The target is a baseplate assembly protein from a Chloroflexota bacterium.

Target sequence: MKNLVLPVTELPAGTRITTEGALTAQDLDDALATADPGALVALLDQHLFIAAYFRTFTVQKAGGKTTDIECIVLLFPDKAGPQAVVSGRGDAMLAFGYRPISVRQTFGDSSRAMSIDGVIRDPSGAQISVTNVRVLYALANVVVQISIQDDPKNVDPLDGVELASRELQYLRLSAPLAPPK

Starting antibody Fv, with heavy (HC) and light (LC) chains each numbered sequentially: VH: DVQLQESGPSLVKPSQTLSLTCSVTGDVSPRSPWSWIRKFPGNRLEYMGFVSGNGFALYNPSLKSRISITRDTSKNQYYLDLNSVTTEDTATYYCANLRRDYWGQGTLVTVSA VL: DIVLTQSPATLSVTPGNSVSLSCRASQSVSNRLHWYQQKSHESPRLLIKYASTLMSGIPSRFSGSGSGTDFTLSINSVETEDFGMYFCQQAYGFPLTFGGGTKLEIK

Predicted complex (target, then binder):
């Protein structure tokens, strides 16, 4: 599992892995801002979801500022589950208020790219605006979710698409995801 | 086995800040989002907003400049601050995890001179 | 905001009879419509998710139907424990919104 997630070598020098680990179906369902109680768990169960792993990264910037990145990979027995998750999870995110990002290139077997604006608190307790960019794609028997979060002025939506493309190429070079099954 | 308890003042004066705490006991994923919902006299429910596991928050636009929802992961507590209250903010306030159907008992807050 | 209109506002019923509660949305919410029950002095409890999926532990006399803009909660053979408030809630768009409620009371 951990060998399927975006390696730190695909990120700018000085980027650090901050956390990583396995996720259950329930952890994945809890990770979304929810209007949909248990919907993702049910979809994952329907398609015999096997396992998930995540890795988070912090890119340090001048003035103590950071960009936060998360990569999640979900494993399934075949390609039907991944495509259903990208479609169903993508639709739920749009309904929740994410806005689609126009992408000129096809990712994997299917993909969704979206963003949403919200707030966080900095260490001083001040409320600050952020943009969260999220890209989902299916490739053979896996789903990849890439998320970037930073100040709206620092986040280009295409940076999320670029990271997703790097993960896609990493997967193609590192493992035969579909044919051996 | 998850228990939610809202706490805070039951009476707040107009123009002050209403501040509530939701204390959670039991095993809930640290990634889980938590919401605040209020019920006005006459049984009207209003979704106020949420805070996610990483501190990302989203608020009902009707409350945007007055509301703050935050968390303290180390204490497993979630906070609601509502600024510049009026008598129209008199309501029963609930904290909730809507994905798990967990609700607190609710706390009545009266805004009165 | 997506407006949910519940009718009737009050429904008086003799235990043993069946009832239907209506919820109408101002725009399509697909199947992302949930039903809650709230009895006196209790917190809301989720009865039905996604218009028609009965939650674990909820009696089979409860059922839901509908899609898009028109939704119905049905209670076959109302029992005395069923009296209270019923709310629909949409999970299609942010902010989440609730209907005005239907009070189910003894006739």
């Amino acid at each position: 599992m951990k060998n399927l997630v975006l390696p730190v070598t695909e990120l700018p020098a000085g980027t650090r892995i901050t956390t990583e680990g396995a996720l259950t179906a329930q952890d994945l369902d809890d990770a979304l801002a929810t209007a949909d109680p248990g919907a993702l768990v049910a979809l994952l169960d329907q398609h015999l979801f096997i396992a998930a792993y995540f890795r988070t990264f912090t890119v340090q910037k001048a003035g103590g500022k950071t960009t936060d990145i998360e990569c999640i990979v979900l494993l399934f027995p075949d390609k039907a589950g991944p495509q259903a998750v990208v479609s169903g999870r993508g639709d739920a995110m749009l309904a929740f208020g994410y806005r689609p990002i126009s992408v000129r290139q096809t990712f994997g077997d299917s993909s969704r790219a979206m963003s949403i604006d919200g707030v966080i608190r900095d260490p001083s307790g001040a409320q600050i605006s952020v943009t969260n960019v999220r890209v989902l794609y299916a490739l053979a028997n896996v789903v990849v979710q890439i998320s970037i979060q930073d100040d709206p002025k620092n986040v280009d939506p295409l940076d999320g698409v670029e990271l997703a493309s790097r993960e896609l190429q990493y997967l193609r070079l590192s493992a035969p995801l579909a044919p051996p099954k | 086995d998850v228990q939610l308890q809202e706490s805070g003042p039951s009476l707040v004066k107009p123009s002050q800040t209403l501040s509530l705490t939701c204390s959670v006991t039991g095993d809930v994923s640290p990634r889980s989002p938590w919401s605040w919902i209020r019920k006005f006299p006459g049984n009207r429910l209003e979704y106020m907003g949420f805070v996610s596991g990483n501190g990302f928050a989203l608020y009902n636009p009707s409350l945007k400049s007055r509301i703050s929802i935050t968390r303290d992961t180390s204490k497993n507590q979630y906070y609601l601050d509502l600024n510049s209250v009026t008598t129209e903010d008199t309501a029963t306030y609930y904290c909730a995890n809507l994905r798990r159907d967990y609700w607190g008992q609710g706390t009545l807050v009266t805004v009165s001179a | 905001d997506i407006v949910l209109t519940q009718s009737p506002a009050t429904l008086s019923v003799t235990p043993g009879n069946s009832v239907s509660l209506s919820c109408r949305a101002s725009q399509s919410v697909s199947n992302r419509l949930h039903w809650y029950q709230q009895k006196s002095h209790e917190s809301p409890r989720l009865l039905i998710k996604y218009a028609s999926t009965l939650m674990s532990g909820i009696p089979s006399r409860f059922s839901g139907s509908g899609s898009g803009t028109d939704f119905t909660l049905s209670i076959n053979s109302v029992e005395t424990e069923d009296f209270g408030m019923y709310f629909c809630q949409q999970a299609y768009g942010f902010p989440l919104t609730f209907g005005g409620g239907t009070k189910l009371e003894i006739k």

Every structure and every effect on binding described here is a computed prediction, not a measurement.

The first candidate, HC G55L with LC F94V, is predicted to diminish binding sharply. In the starting design, HC G55 grazes target V119 and I120, while LC F94 rests against target F96. The variant has no reliable pose, so its contacts cannot tell us which swap is responsible.

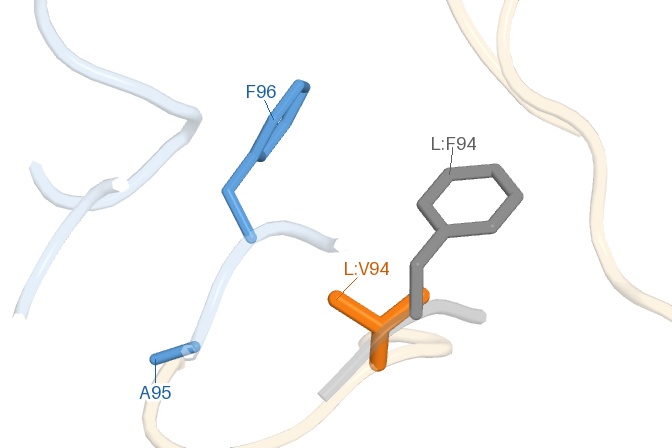
LC F94V beside target A95 and F96, with the old side chain in gray, the new one in orange and target residues in blue. Throughout, dashed lines are the polar contacts of just the one model drawn; the text counts only contacts that most of the models share.

With HC N54S/L58F, predicted binding drops far below that of the starting design. HC N54 only brushes target Q149, and HC L58 leans on target F96. An aromatic partner for F96 sounds reasonable, but the model cannot place this variant with confidence, and the swaps' effects cannot be separated.

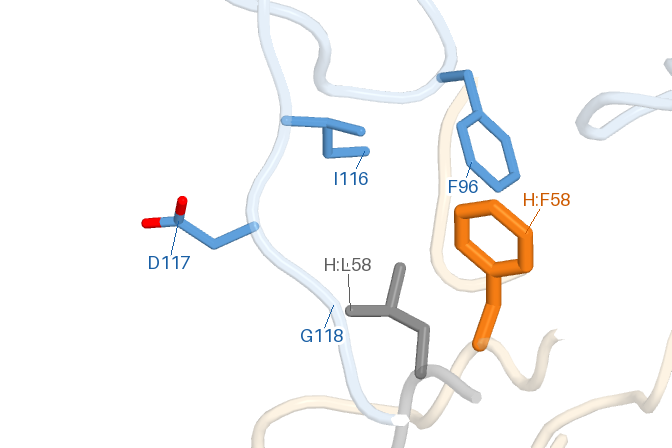
HC L58F with target F96, I116, D117 and G118.

HC R31W on its own is predicted to diminish binding. The arginine lies against target A31 and forms a salt bridge with target E70. No dependable pose emerges for tryptophan, but a neutral ring cannot keep that charge pair, which is a likely reason for the loss.

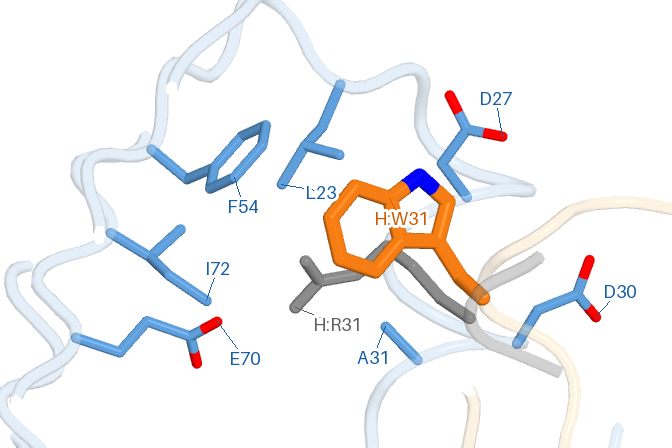
HC R31W among target L23, D27, D30, A31, F54, E70 and I72.

LC A91V/Y92I leaves predicted binding about the same. Valine settles against target A35 and D36, which alanine hardly reached, while isoleucine loosens the tyrosine's contact with target A95. HC P33 and R99 also lose packing around target D30. Gains and losses may cancel, and the starting design stays.

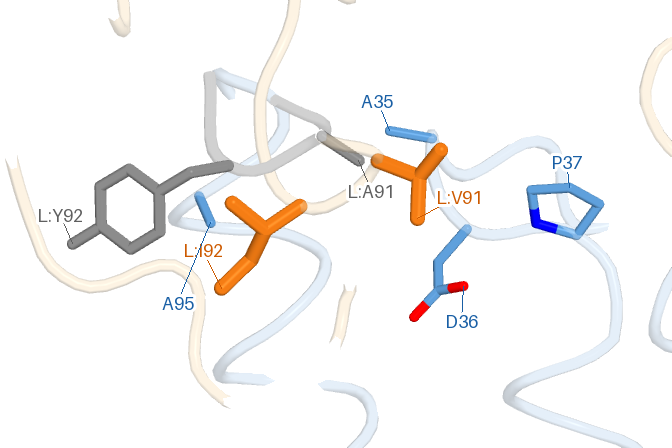
LC A91V/Y92I near target A35, D36, P37 and A95.

Pairing HC R100S with LC F94V is expected to diminish binding greatly. HC R100 lies along target Q26 and makes a salt bridge with target D30, which serine cannot do, and the LC swap shrinks a partner of target F96. Without a trustworthy pose, either could be at fault.

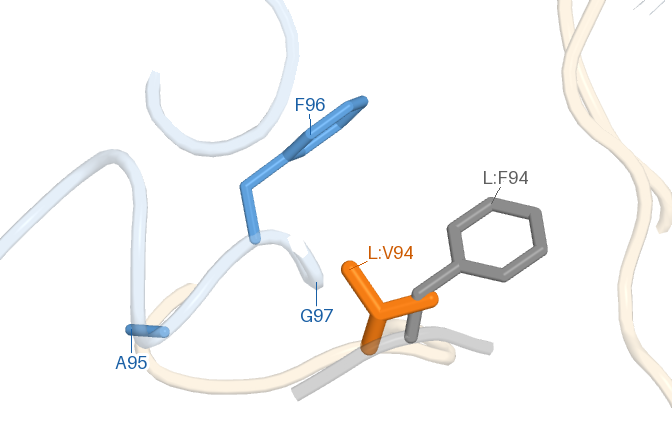
LC F94V next to target A95, F96 and G97.

For LC Y50V/F94V, the prediction is essentially unchanged binding, and the swaps are not kept. LC V50 skims target D36, where tyrosine covered both D36 and A39, and LC V94 still meets target F96. Since F94V is tolerated here, suspicion for the earlier drops shifts toward HC G55L and HC R100S.

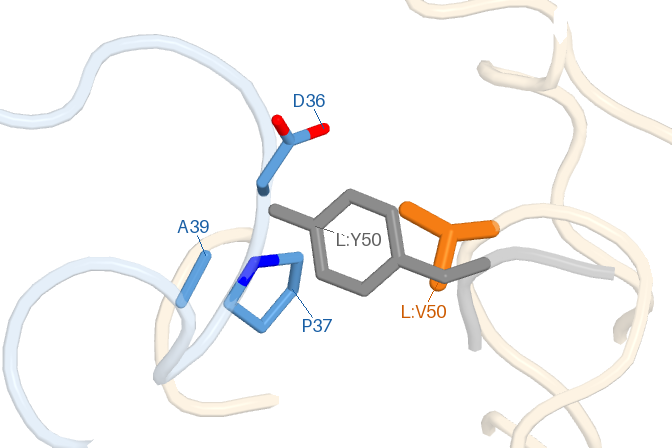
LC Y50V with target D36, P37 and A39.

A lone LC F94I swap diminishes predicted binding. Isoleucine keeps the contact with target F96 and adds G97, while HC P33 comes away from target D30. These contacts do not explain why it fares worse than the candidate with LC Y50V/F94V.

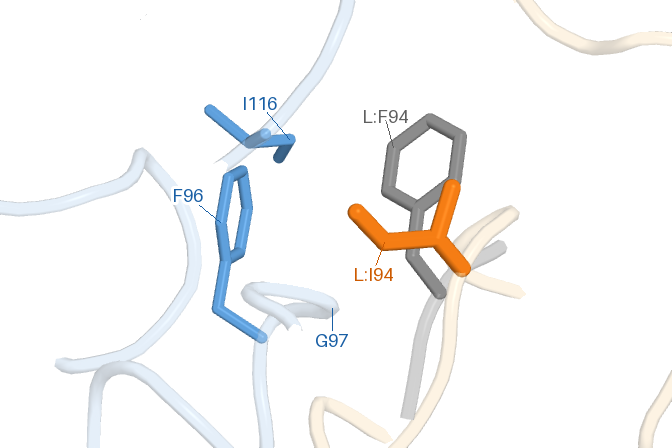
LC F94I beside target F96, G97 and I116.

HC R31L together with LC Y50F brings a steep fall in predicted binding. Leucine cannot reproduce the salt bridge to target E70, and phenylalanine removes the hydroxyl from a ring lying on target D36 and A39. The missing charge would fit the HC R31W result, though the new pose is too uncertain to check.

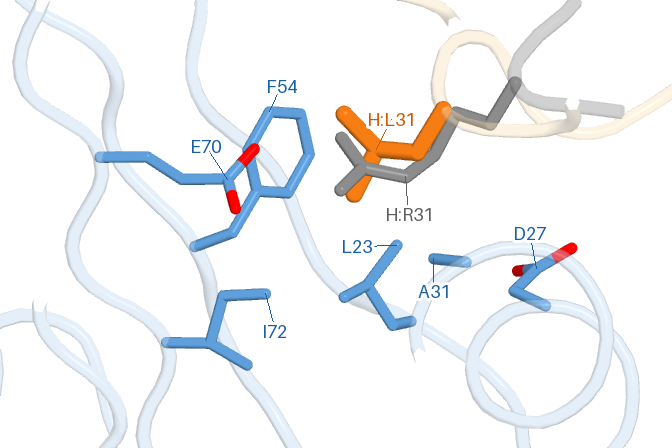
HC R31L with target L23, D27, A31, F54, E70 and I72.

The candidate carrying HC R31V/A57V is predicted to diminish binding severely. It also gives up the charge facing target E70. HC A57 makes a backbone-to-backbone hydrogen bond with target V119, which valine could keep in principle, but there is no convincing pose to show whether it does.

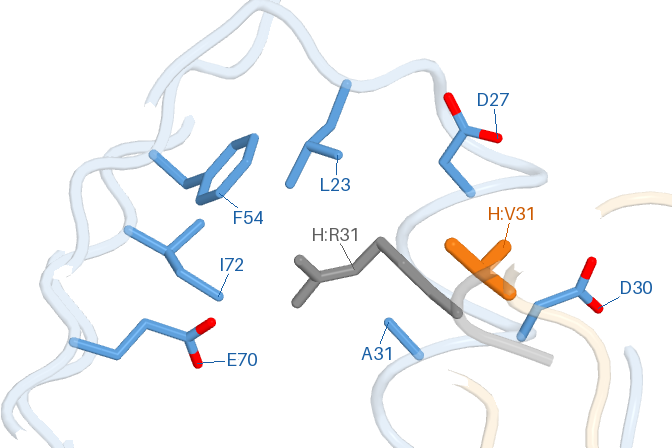
HC R31V among target L23, D27, D30, A31, F54, E70 and I72.

HC G55A is predicted to diminish binding by a wide margin. The glycine has little contact with target V119 and I120, yet one added methyl group leaves the complex without a settled pose. Glycine may allow a backbone turn that other residues resist, which would also fit the candidate containing HC G55L.

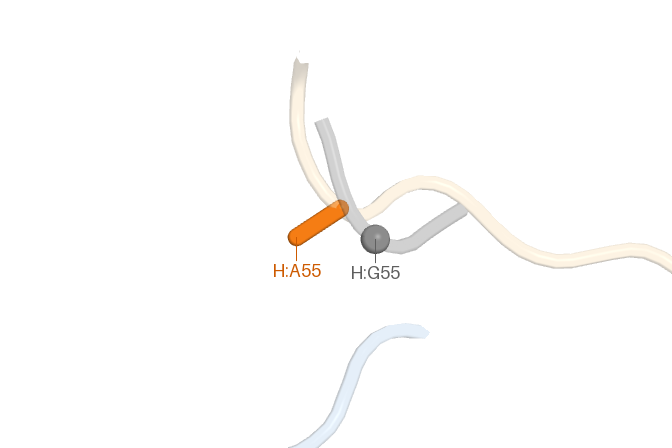
HC G55A, with no target residue close enough to be drawn.

Making the HC S32G swap diminishes modelled binding. Serine sits against target D30, whereas glycine has no lasting target contact. Some packing appears elsewhere, including HC F56 on target I116, but the salt bridge between HC R31 and target E70 disappears. A more flexible loop may hold that arginine less well.

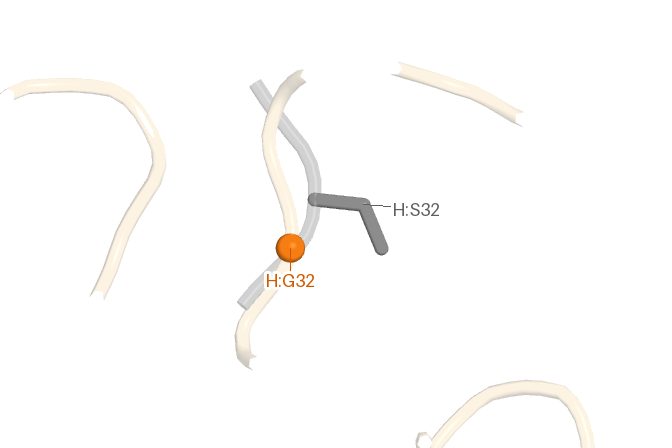
HC S32G, with the old binder laid onto the new pose and no target residue near enough to draw.

HC L58K is predicted to boost binding greatly. Where leucine leaned on target F96, lysine lies against target G97 and I116 and donates a hydrogen bond to the backbone of D117. The site seems to suit a long hydrocarbon stem with a polar tip. HC F56 also gains contact with target I116, and LC F94 with target G97, although LC Y92 and L96 lose some packing. This candidate becomes the best design so far and the base for further swaps.

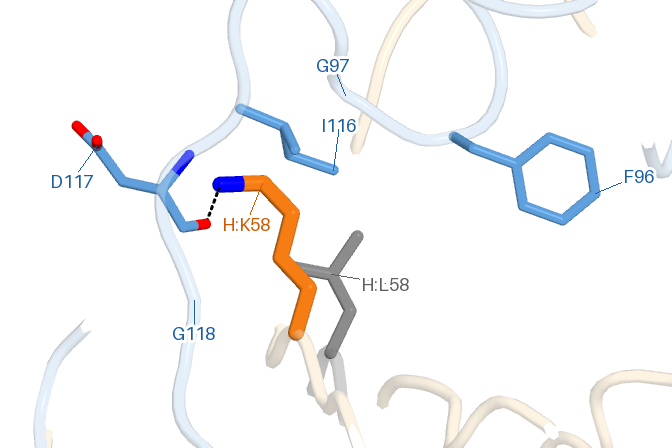
HC L58K with target F96, G97, I116, D117 and G118.

On that background, HC R31T/F56I diminishes predicted binding heavily. Threonine still touches target A31 but has no salt bridge to E70. The HC F56 ring spanned target I116, D117, G118 and V130, whereas isoleucine makes only glancing contacts. LC F94 also parts from target F96, so several losses may contribute.

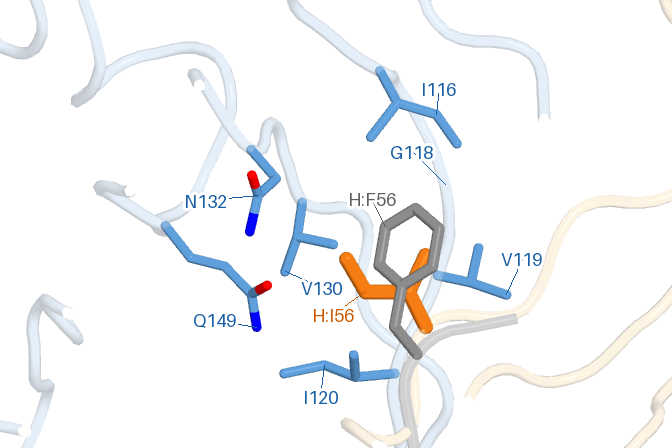
HC F56I near target I116, G118, V119, I120, V130, N132 and Q149.

Combining HC R99N with LC M55E is predicted to boost binding. In the best design so far, HC R99 forms a salt bridge with target D29. Asparagine instead hydrogen-bonds to the D29 side chain and the backbones of target D29 and D36, and tucks against A33. HC L98 and LC H34 gain contacts with target A35, and HC P33 with target F96, while HC S32 leaves target D30.

A compact amide may fit this stretch of backbone better than a long arginine. LC E55 has no steady target contact, just like the methionine before it, but an indirect contribution cannot be excluded. Both swaps are carried forward.

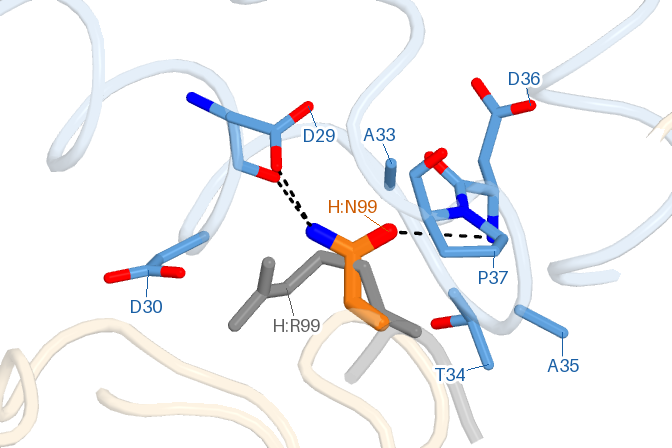
HC R99N beside target D29, D30 and A33 through P37.

Against this new baseline, HC F56Y with LC R32Y is expected to diminish binding drastically. The HC swap adds a hydroxyl to the ring lying on target I116 through G118 and V130. The LC swap removes an arginine that pairs with target D36 and rests on D91 and A92. Either burying a polar group or losing the charge could hurt, but the pose is unresolved.

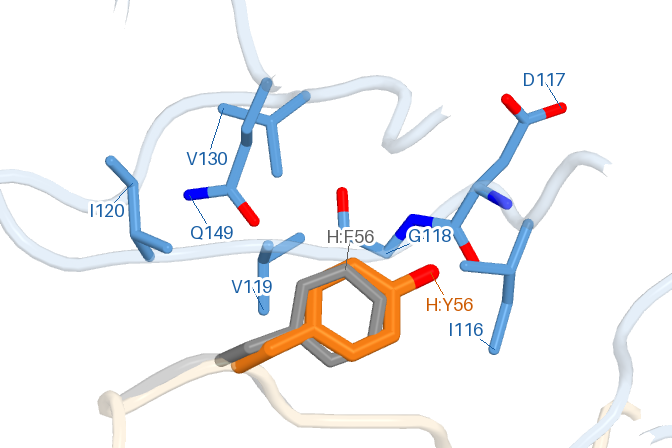
HC F56Y, with the variant laid onto the earlier design's pose, near target I116 through I120, V130 and Q149.

Predicted binding falls a long way with HC R31W/N99E. Tryptophan spreads over target L23, D27, A31 and F54 but forfeits the salt bridge to E70. Glutamate loses the asparagine's hydrogen bonds and brings a negative charge close to target D29 and D30. The electrostatic costs probably outweigh the added packing.

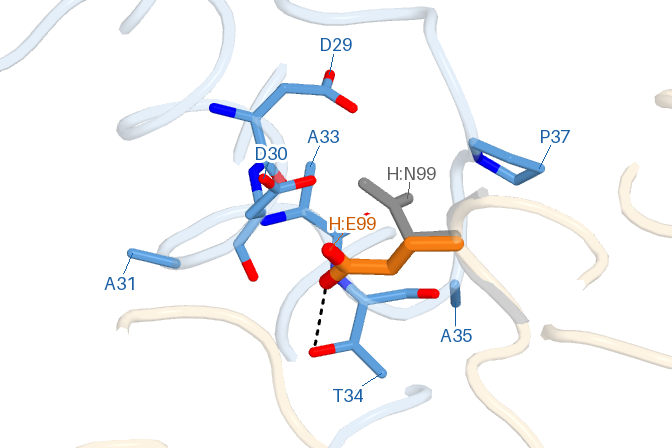
HC N99E with target D29, D30, A31, A33, T34, A35 and P37.

HC P33T plus LC Y50R makes little difference to predicted binding. Threonine meets target F96, as proline did. Arginine trades the tyrosine's hydrogen bonds to target D36 for a salt bridge, bonds to the backbone of target P37 and keeps the A39 contact. It looks like an even exchange, and neither swap is adopted.

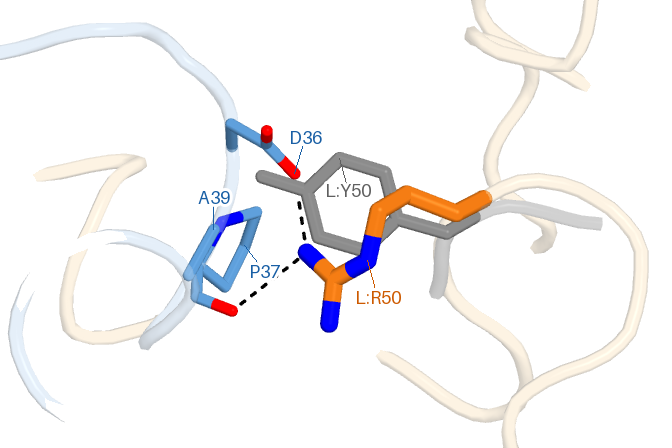
LC Y50R beside target D36, P37 and A39.

The best design overall carries HC L58K/R99N and LC M55E. It has a confidently modelled interface and is predicted to bind far better than the starting design.

Final design: VH: DVQLQESGPSLVKPSQTLSLTCSVTGDVSPRSPWSWIRKFPGNRLEYMGFVSGNGFAKYNPSLKSRISITRDTSKNQYYLDLNSVTTEDTATYYCANLNRDYWGQGTLVTVSA VL: DIVLTQSPATLSVTPGNSVSLSCRASQSVSNRLHWYQQKSHESPRLLIKYASTLESGIPSRFSGSGSGTDFTLSINSVETEDFGMYFCQQAYGFPLTFGGGTKLEIK

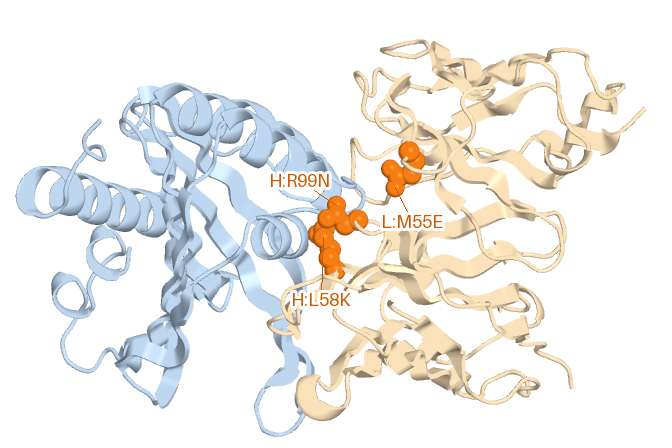
The whole final complex, with the target in pale blue, the binder in pale orange and side chains that differ from the start as orange spheres.

The predictions favor a binder that meets this target's acidic residues with arginines: HC R31 for target E70, HC R100 for D30 and LC R32 for D36. Every candidate replacing one of them fares worse, though only HC R31 is changed in isolation. They also favor side chains that hydrogen-bond to the target's backbone, most clearly lysine at HC 58 reaching D117, and probably asparagine at HC 99 reaching D29 and D36.

Around these polar contacts, the preferred design keeps phenylalanine at HC 56 against the target's strands, phenylalanine at LC 94 beside target F96, and glycine at HC 55. LC 50, 91 and 92 appear more forgiving, at least in some pairings. The changes to avoid are a side chain at HC 55, glycine at HC 32, isoleucine at LC 94, hydrophobic bulk in place of a salt bridge and, most likely, a negative charge next to target D29 and D30.